The surface this nanobody covers on its target, the dynein light chain roadblock from Cunninghamellaceae, is a patch of largely hydrophobic strands, bordered by a helix and by loops bearing charged side chains.

Target sequence: MVSVSVEIEETIKRISGRKGVKGVIIMNHSGQTIRTTMEPERTKEYALQYSPLVKQSQSTVSALDEENDLTFLRIRTKKHEVMIAPNEEYVLLVIQNPAETVQS

Starting nanobody: QVQLVETGGGLVQPGGSLKLSCAASGSISSFVIVGWYRQAPGKQRELVATMRSSGRTYSEDSVKGRFTISRDNAKNTVYLQMNSLKPEDTAVYYCNALDLLSLFREYWGQGTQVTVSS

A model of the two together, with the target as the first chain:
């Protein structure tokens, strides 16, 4: 039996090492932080703002088609990109500099 | 960078079966979602079936009950079992994946031709 905490730690380690990644946050669907690579204050700000957005996005998708669900949300801003992948257990947020992800 | 390579296409009679394979150059356990799409000449590419990392699958109504998506993580391969094939299933079939470890980069294979004709 593999615990969720072991899976989460492996995920953070593998993603955080990718070029361009500025931060990784794993939170539950209520917006409480499970794990983060970012400073506590920044993590709180991101979780506070993005948790309701993810819930609304999931609700929007299901309201339009009950048999559909949100798999991935990408938000590009002038400063960075936030990639959001909800699964059944948690929500993964990855903040990255898109200029560095073009190199390969 | 992940490469996806489809095999298993070919010519088959109506009512026949084919099993498509999508071999990945890396681990498929990190795919958020993997799927099969198809494109018939002159038509838009359409979704056929998907599988999420949890194993939850989805199939479009036109293939439900006839096509089954599956995977083998040890072989880094995704499959599409296609049964009771119809002429309407004739298309180029593409494997598609959204990979967590490539920072959610989307990958497409080059496709494999399936032709259902007598």
């Amino acid at each position: 039996m593999v615990s969720v905490s072991v899976e989460i730690e492996e995920t953070i380690k593998r993603i955080s090492g990718r070029k361009g990644v500025k931060g990784v946050i794993i939170m539950n669907h209520s917006g409480q932080t499970i794990r983060t690579t970012m400073e506590p204050e920044r993590t709180k700000e991101y979780a506070l703002q993005y948790s309701p957005l993810v819930k609304q996005s999931q609700s929007t998708v299901s309201a339009l088609d009950e048999e559909n669900d949100l798999t991935f949300l990408r938000i590009r801003t002038k400063k960075h990109e936030v990639m959001i992948a909800p699964n059944e257990e948690y929500v993964l947020l990855v903040i990255q500099n898109p200029a560095e992800t073009v190199q390969s | 960078q992940v490469q996806l390579v489809e095999t298993g296409g070919g010519l088959v009679q109506p009512g026949g079966s084919l099993k498509l394979s999508c071999a990945a150059s890396g681990s498929i356990s990190s795919f958020v979602i993997v799927g099969w799409y198809r494109q018939a000449p002159g038509k838009q590419r359409e979704l056929v079936a998907t599988m999420r990392s949890s194993g939850r699958t989805y199939s479009e109504d036109s293939v439900k009950g006839r096509f089954t998506i599956s995977r083998d993580n040890a072989k880094n391969t995704v499959y599409l079992q296609m049964n009771s094939l119809k002429p309407e299933d004739t298309a180029v079939y593409y494997c598609n994946a959204l990979d967590l470890l490539s920072l959610f980069r989307e990958y497409w294979g080059q496709g494999t031709q399936v032709t259902v004709s007598s």

Residues are numbered sequentially along each chain, without an antibody numbering scheme. However plausible they seem, the structures and binding effects here are all computed, not measured. Each mutant is made from and compared with the incumbent, the best design so far.

Q: What does L101D do in the binder's CDR3?

A: It is predicted to be advantageous and becomes the incumbent. Leu101 rests against target Arg14 and makes a backbone hydrogen bond to target Arg18. Asp101 keeps both contacts and forms salt bridges with both arginines, so charge pairing probably explains the gain.

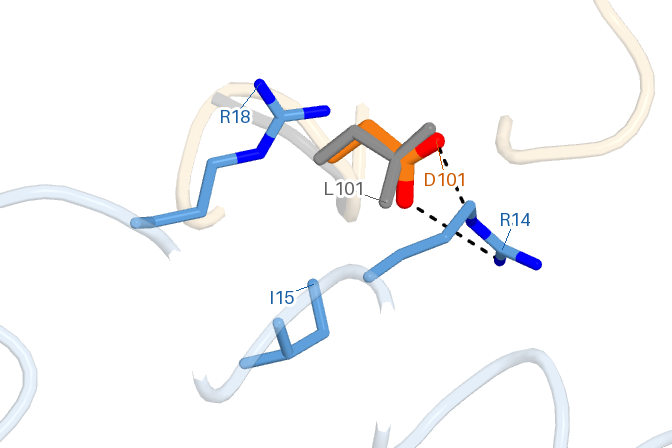
L101D beside target Arg14, Ile15 and Arg18, with the old side chain gray, the new one orange and target residues blue. Here and below, any dashes link polar atoms that lie close in one sampled model; the discussion ignores those that don't recur across predictions.

Q: How does Y58Q/R105Y, spanning CDR2 and CDR3, fare?

A: The pair is predicted to be severely damaging. Binder Tyr58 only grazes target Glu67, and binder Arg105 brushes target Gln103 and Ser104. The mutant cannot be placed reliably on the target, and these faint contacts do not explain why.

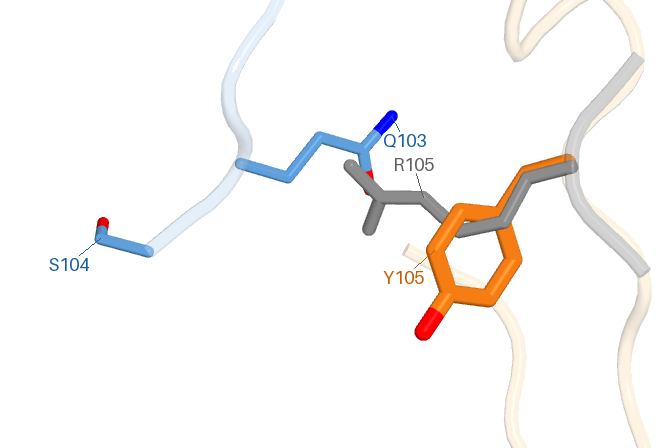
R105Y near target Gln103 and Ser104.

Q: What if F104Y adds a hydroxyl in CDR3?

A: This is predicted to be damaging. Phe104 nestles among target Phe72, Met83, Ala85 and Val94, with a backbone hydrogen bond to target Arg74. Tyr104 loses Val94 and that bond, which binder Leu103 now makes, while binder Arg52 loses contacts with target Leu70 and Thr71. A polar hydroxyl probably suits this greasy patch poorly.

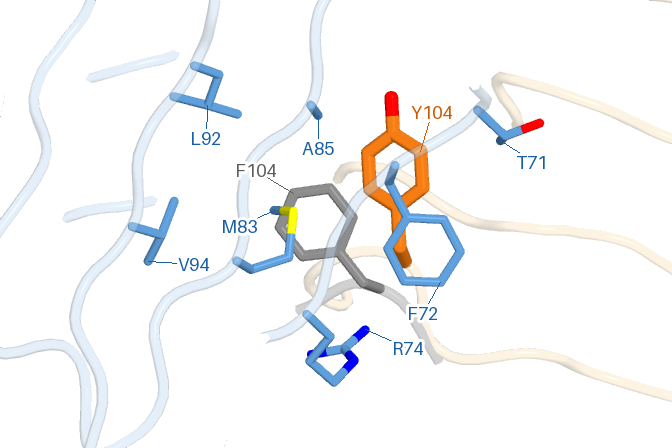
F104Y among target Phe72, Met83, Ala85 and Val94.

Q: How does F104L compare with the incumbent?

A: It is predicted to be severely damaging. Leu104 retains the backbone bond and packing with target Phe72, Met83 and Ala85 but misses Val94, although binder Leu103 gains contact with Met83. Hydrophobicity alone seems insufficient without the ring's size and shape.

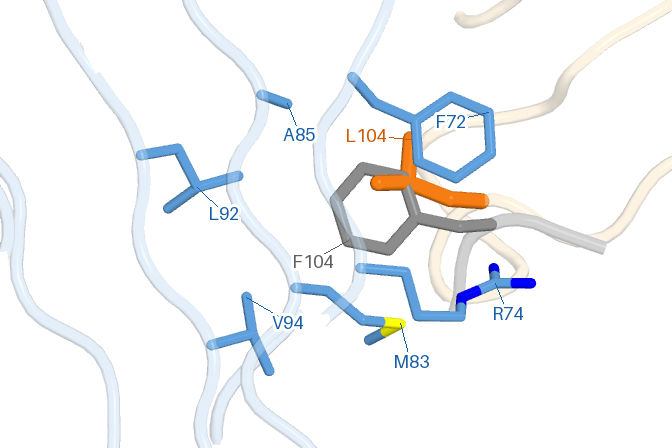
F104L among target Phe72, Met83, Ala85 and Val94.

Q: What follows from S30Q/R52T, in CDR1 and CDR2?

A: A severely damaging effect is predicted. Gln30 packs and hydrogen bonds with target Arg14, which Ser30 hardly reaches. However, Arg52 has a salt bridge to target Asp69, a hydrogen bond to the target's Leu70 backbone and packing against target Thr71, whereas Thr52 merely skims Thr71. That loss is the likelier cause, though the mutations are not separated.

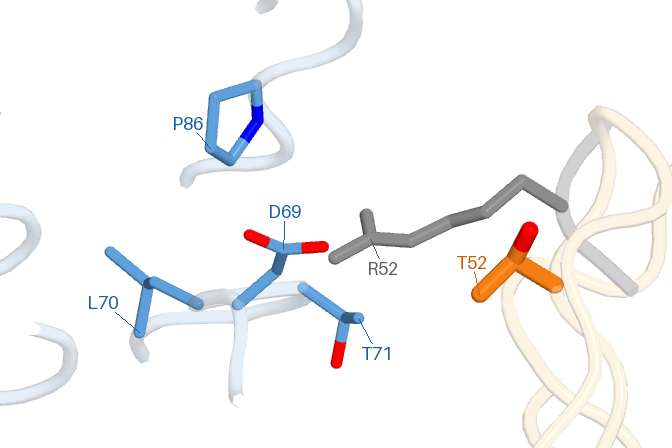
R52T beside target Asp69, Leu70 and Thr71.

Q: What happens with F104L/R105E in CDR3?

A: This mutant is predicted to be severely damaging. Leu104 packs against only target Phe72 and Met83, and Glu105 has no lasting partner, though binder Leu103 picks up target Arg74 and Met83. F104L alone is already very costly, so this says little about R105E.

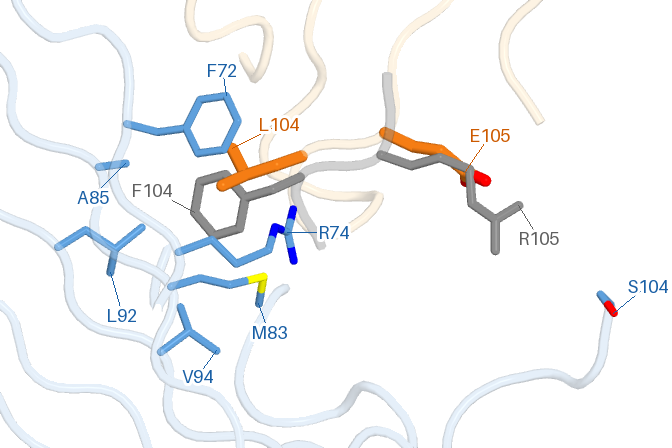
F104L/R105E with target Phe72, Arg74, Met83 and Ser104.

Q: What does R52S/Y58R do by moving an arginine along CDR2?

A: The move is predicted to be damaging. Ser52 gives up all of Arg52's contacts, while Arg58 takes over the salt bridge to target Asp69. Restoring the charge pair apparently does not replace the accompanying packing and backbone bond.

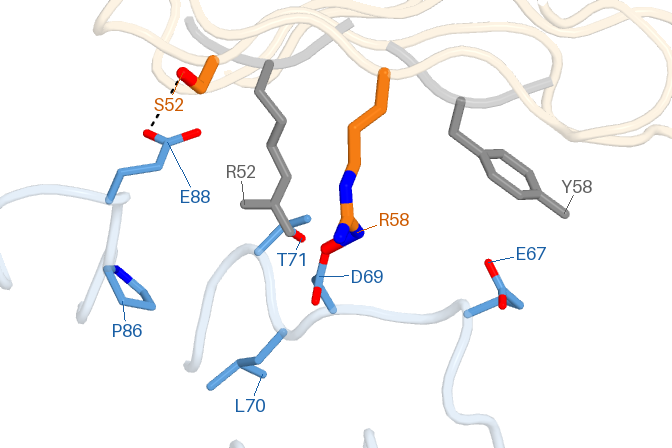
R52S/Y58R near target Glu67, Asp69, Leu70 and Thr71.

Q: How does CDR2 respond to S53D/S54K?

A: The pair is predicted to be advantageous and joins L101D in the incumbent. Ser54 hydrogen bonds to target Glu88, whereas Lys54 forms a salt bridge with target Glu7 and lies against target Asn87. Asp53 just reaches Asn87, where Ser53 has no regular partner. Binder Arg52 also shifts its hydrogen bond from the backbone of target Leu70 to that of Pro86. Lysine plausibly suits these acidic surroundings, but neither mutation is tested alone.

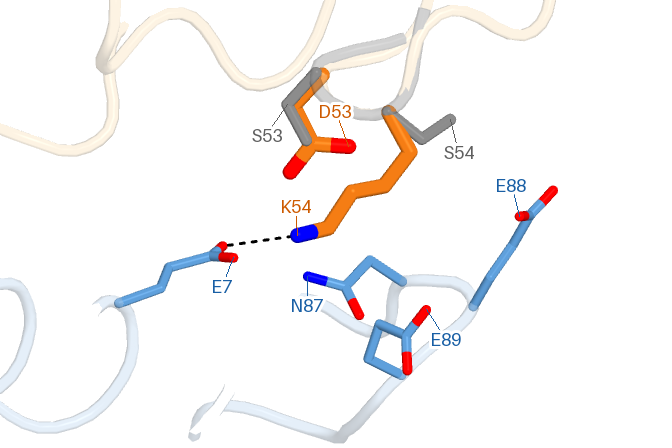
S53D/S54K beside target Glu7, Asn87, Glu88 and Glu89.

Q: What comes of R52L/F104V, in CDR2 and CDR3?

A: It is predicted to be severely damaging, and no dependable bound arrangement emerges. Leucine cannot reproduce Arg52's salt bridge to target Asp69, and valine offers less surface than Phe104 to target Phe72, Met83 and Ala85. Both changes may contribute.

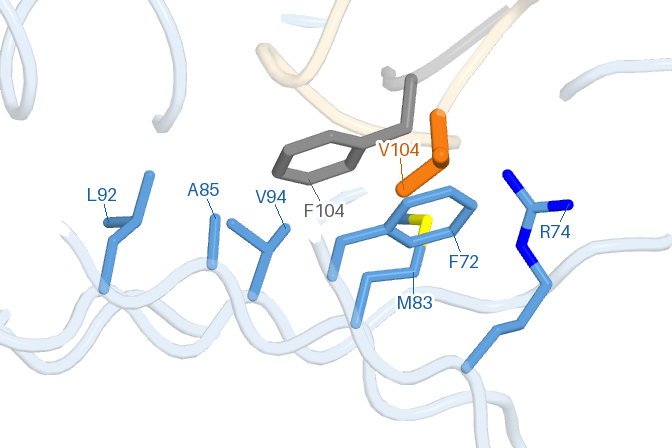
F104V, laid onto the earlier design's pose, among target Phe72, Met83 and Ala85.

Q: What about V32P/L98G, in CDR1 and CDR3?

A: Together they are predicted to be severely damaging. Binder Val32 lightly touches target Thr71, and binder Leu98 leans on target Phe72, while the mutant's placement is uncertain. Glycine removes a packing side chain and proline restricts the backbone, so either could unsettle the loops.

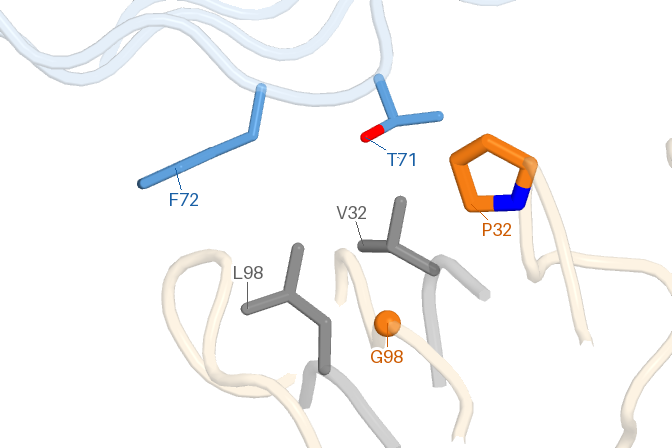
V32P/L98G near target Thr71 and Phe72.

Q: How does Y58W/L103V, in CDR2 and CDR3, turn out?

A: The prediction is that it is severely damaging. Trp58 grazes target Glu67 much as tyrosine does. Val103 keeps Leu103's contacts with target Arg18 and Val21 and adds target Gln96. The contacts leave this result unexplained.

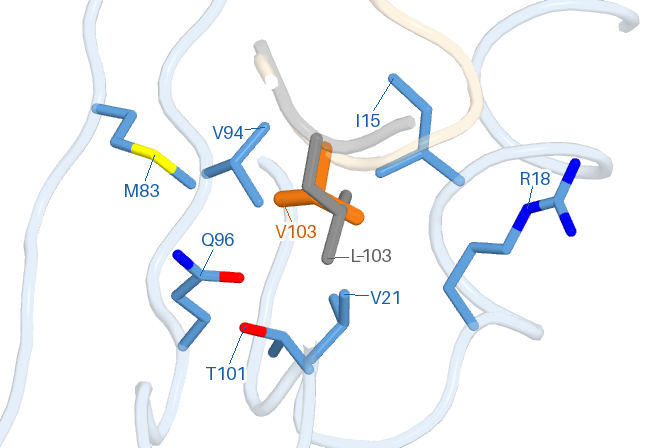
L103V among target Arg18, Val21 and Gln96.

Q: What is the effect of R52T/D53T in CDR2?

A: It is predicted to be severely damaging. Thr52 loses the links to target Asp69 and Pro86 and scarcely meets target Thr71, on which binder Ile33 also stops packing. Thr53 loses the light touch on target Asn87. Every mutant replacing Arg52 has fallen behind, suggesting that its reach and charge matter, although each carries a second mutation.

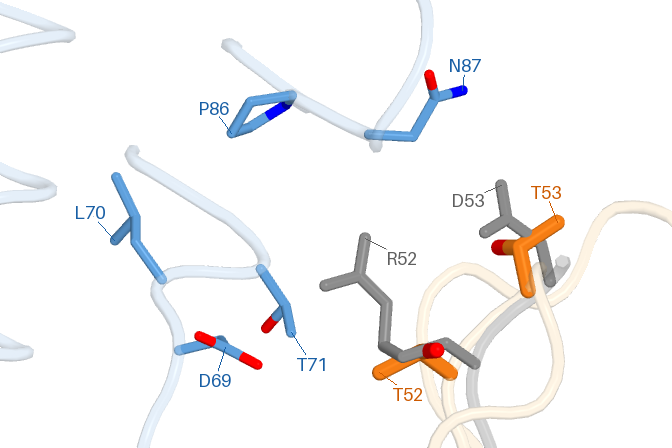
R52T/D53T beside target Asp69, Thr71, Pro86 and Asn87.

Q: What does the combination Y58W/R105E do?

A: It is predicted to be advantageous, and both mutations enter the incumbent. Trp58 now hydrogen bonds to target Glu67, which Tyr58 only brushes, and binder Asp53 gains a hydrogen bond to target Asn87. Glu105 makes no persistent contact, whereas Arg105 skims target Val102. The new bonds may explain the gain, though the credit cannot be divided. In hindsight, L103V looks the likelier problem in Y58W/L103V.

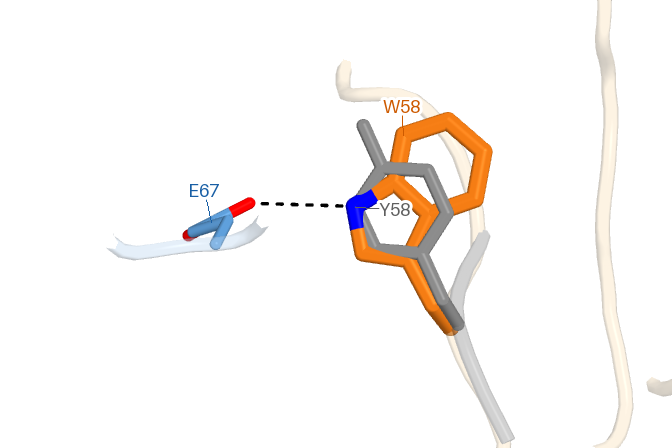
Y58W beside target Glu67.

Q: What happens when F104S puts serine in CDR3?

A: The mutation is predicted to be severely damaging, and it leaves no trustworthy model of the complex. Small, polar serine presumably cannot cover target Phe72, Met83 and Ala85 as the phenyl ring does.

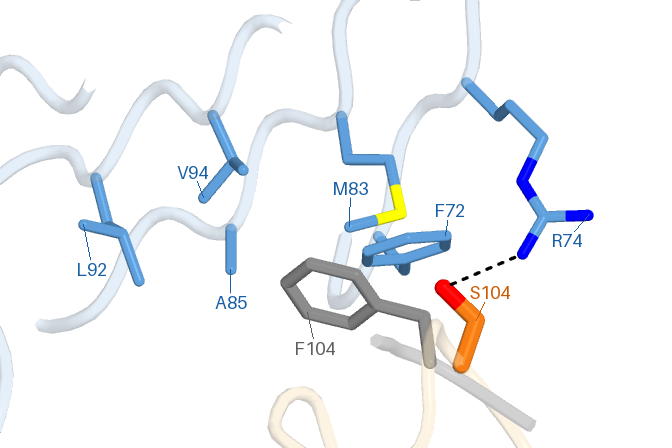
F104S with target Phe72, Met83 and Ala85.

Q: How does L103W, one position earlier, fare?

A: It is predicted to be severely damaging. Trp103 keeps Leu103's packing with target Ile15, Arg18 and Val21, adds target Met83, Val94, Thr101 and Gln103, and makes a backbone bond to target Arg74. Binder Trp58 gains packing against target Glu67, while binder Asp53 loses its bond to target Asn87. More contact need not mean a better fit. The bulky ring may strain the loop, but the contacts do not establish this.

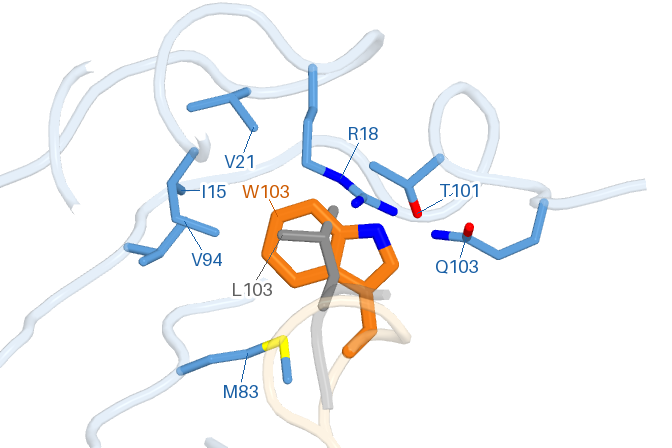
L103W among target Ile15, Arg18, Val21, Met83 and Val94.

Q: What results from R56S/S102K, in CDR2 and CDR3?

A: This pair is predicted to be severely damaging. Ser56 loses Arg56's salt bridges to target Asp69 and Glu88. Lys102 replaces a serine with no steady partner and brings positive charge close to target Arg18. Binder Asp53 also loses its bond to target Asn87, and binder Lys54 its packing against target Glu89. Lost attraction and new repulsion may both count.

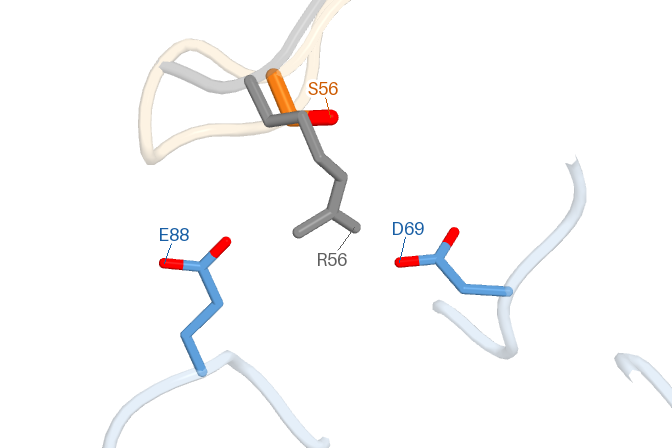
R56S near target Asp69 and Glu88.

The best design carries S53D/S54K/Y58W/L101D/R105E, a set predicted to be highly advantageous over the start, with a confidently modelled interface.

Final nanobody: QVQLVETGGGLVQPGGSLKLSCAASGSISSFVIVGWYRQAPGKQRELVATMRDKGRTWSEDSVKGRFTISRDNAKNTVYLQMNSLKPEDTAVYYCNALDLDSLFEEYWGQGTQVTVSS

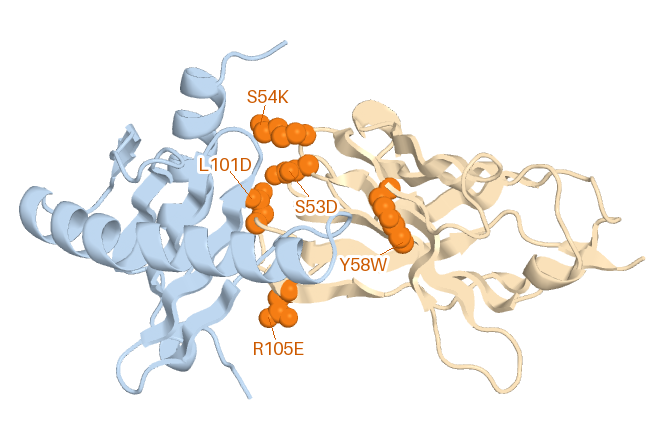
The final complex, with the target pale blue, the binder pale orange and side chains that differ from the start as orange spheres.

Against this target, the predictions favor a closely fitted hydrophobic CDR3: Phe104 over target Phe72, Met83 and Ala85, supported by binder Leu98, Leu100 and Leu103. Beside these, they favor aspartate at binder position 101, facing target Arg14 and Arg18.

In CDR2, they favor long, positive side chains: Arg52 for target Asp69, Arg56 for target Asp69 and Glu88, and Lys54 for target Glu7 and Glu89. Binder Asp53 and Trp58 add hydrogen bonds to target Asn87 and Glu67, though all the CDR2 evidence comes from paired mutations.

The predictions argue against shrinking binder Phe104 or adding a hydroxyl to it, and against tryptophan or, less certainly, valine at 103. On the evidence of paired mutations, they also discourage removing binder Arg52, Arg56 or Leu98, or placing positive charge next to target Arg18.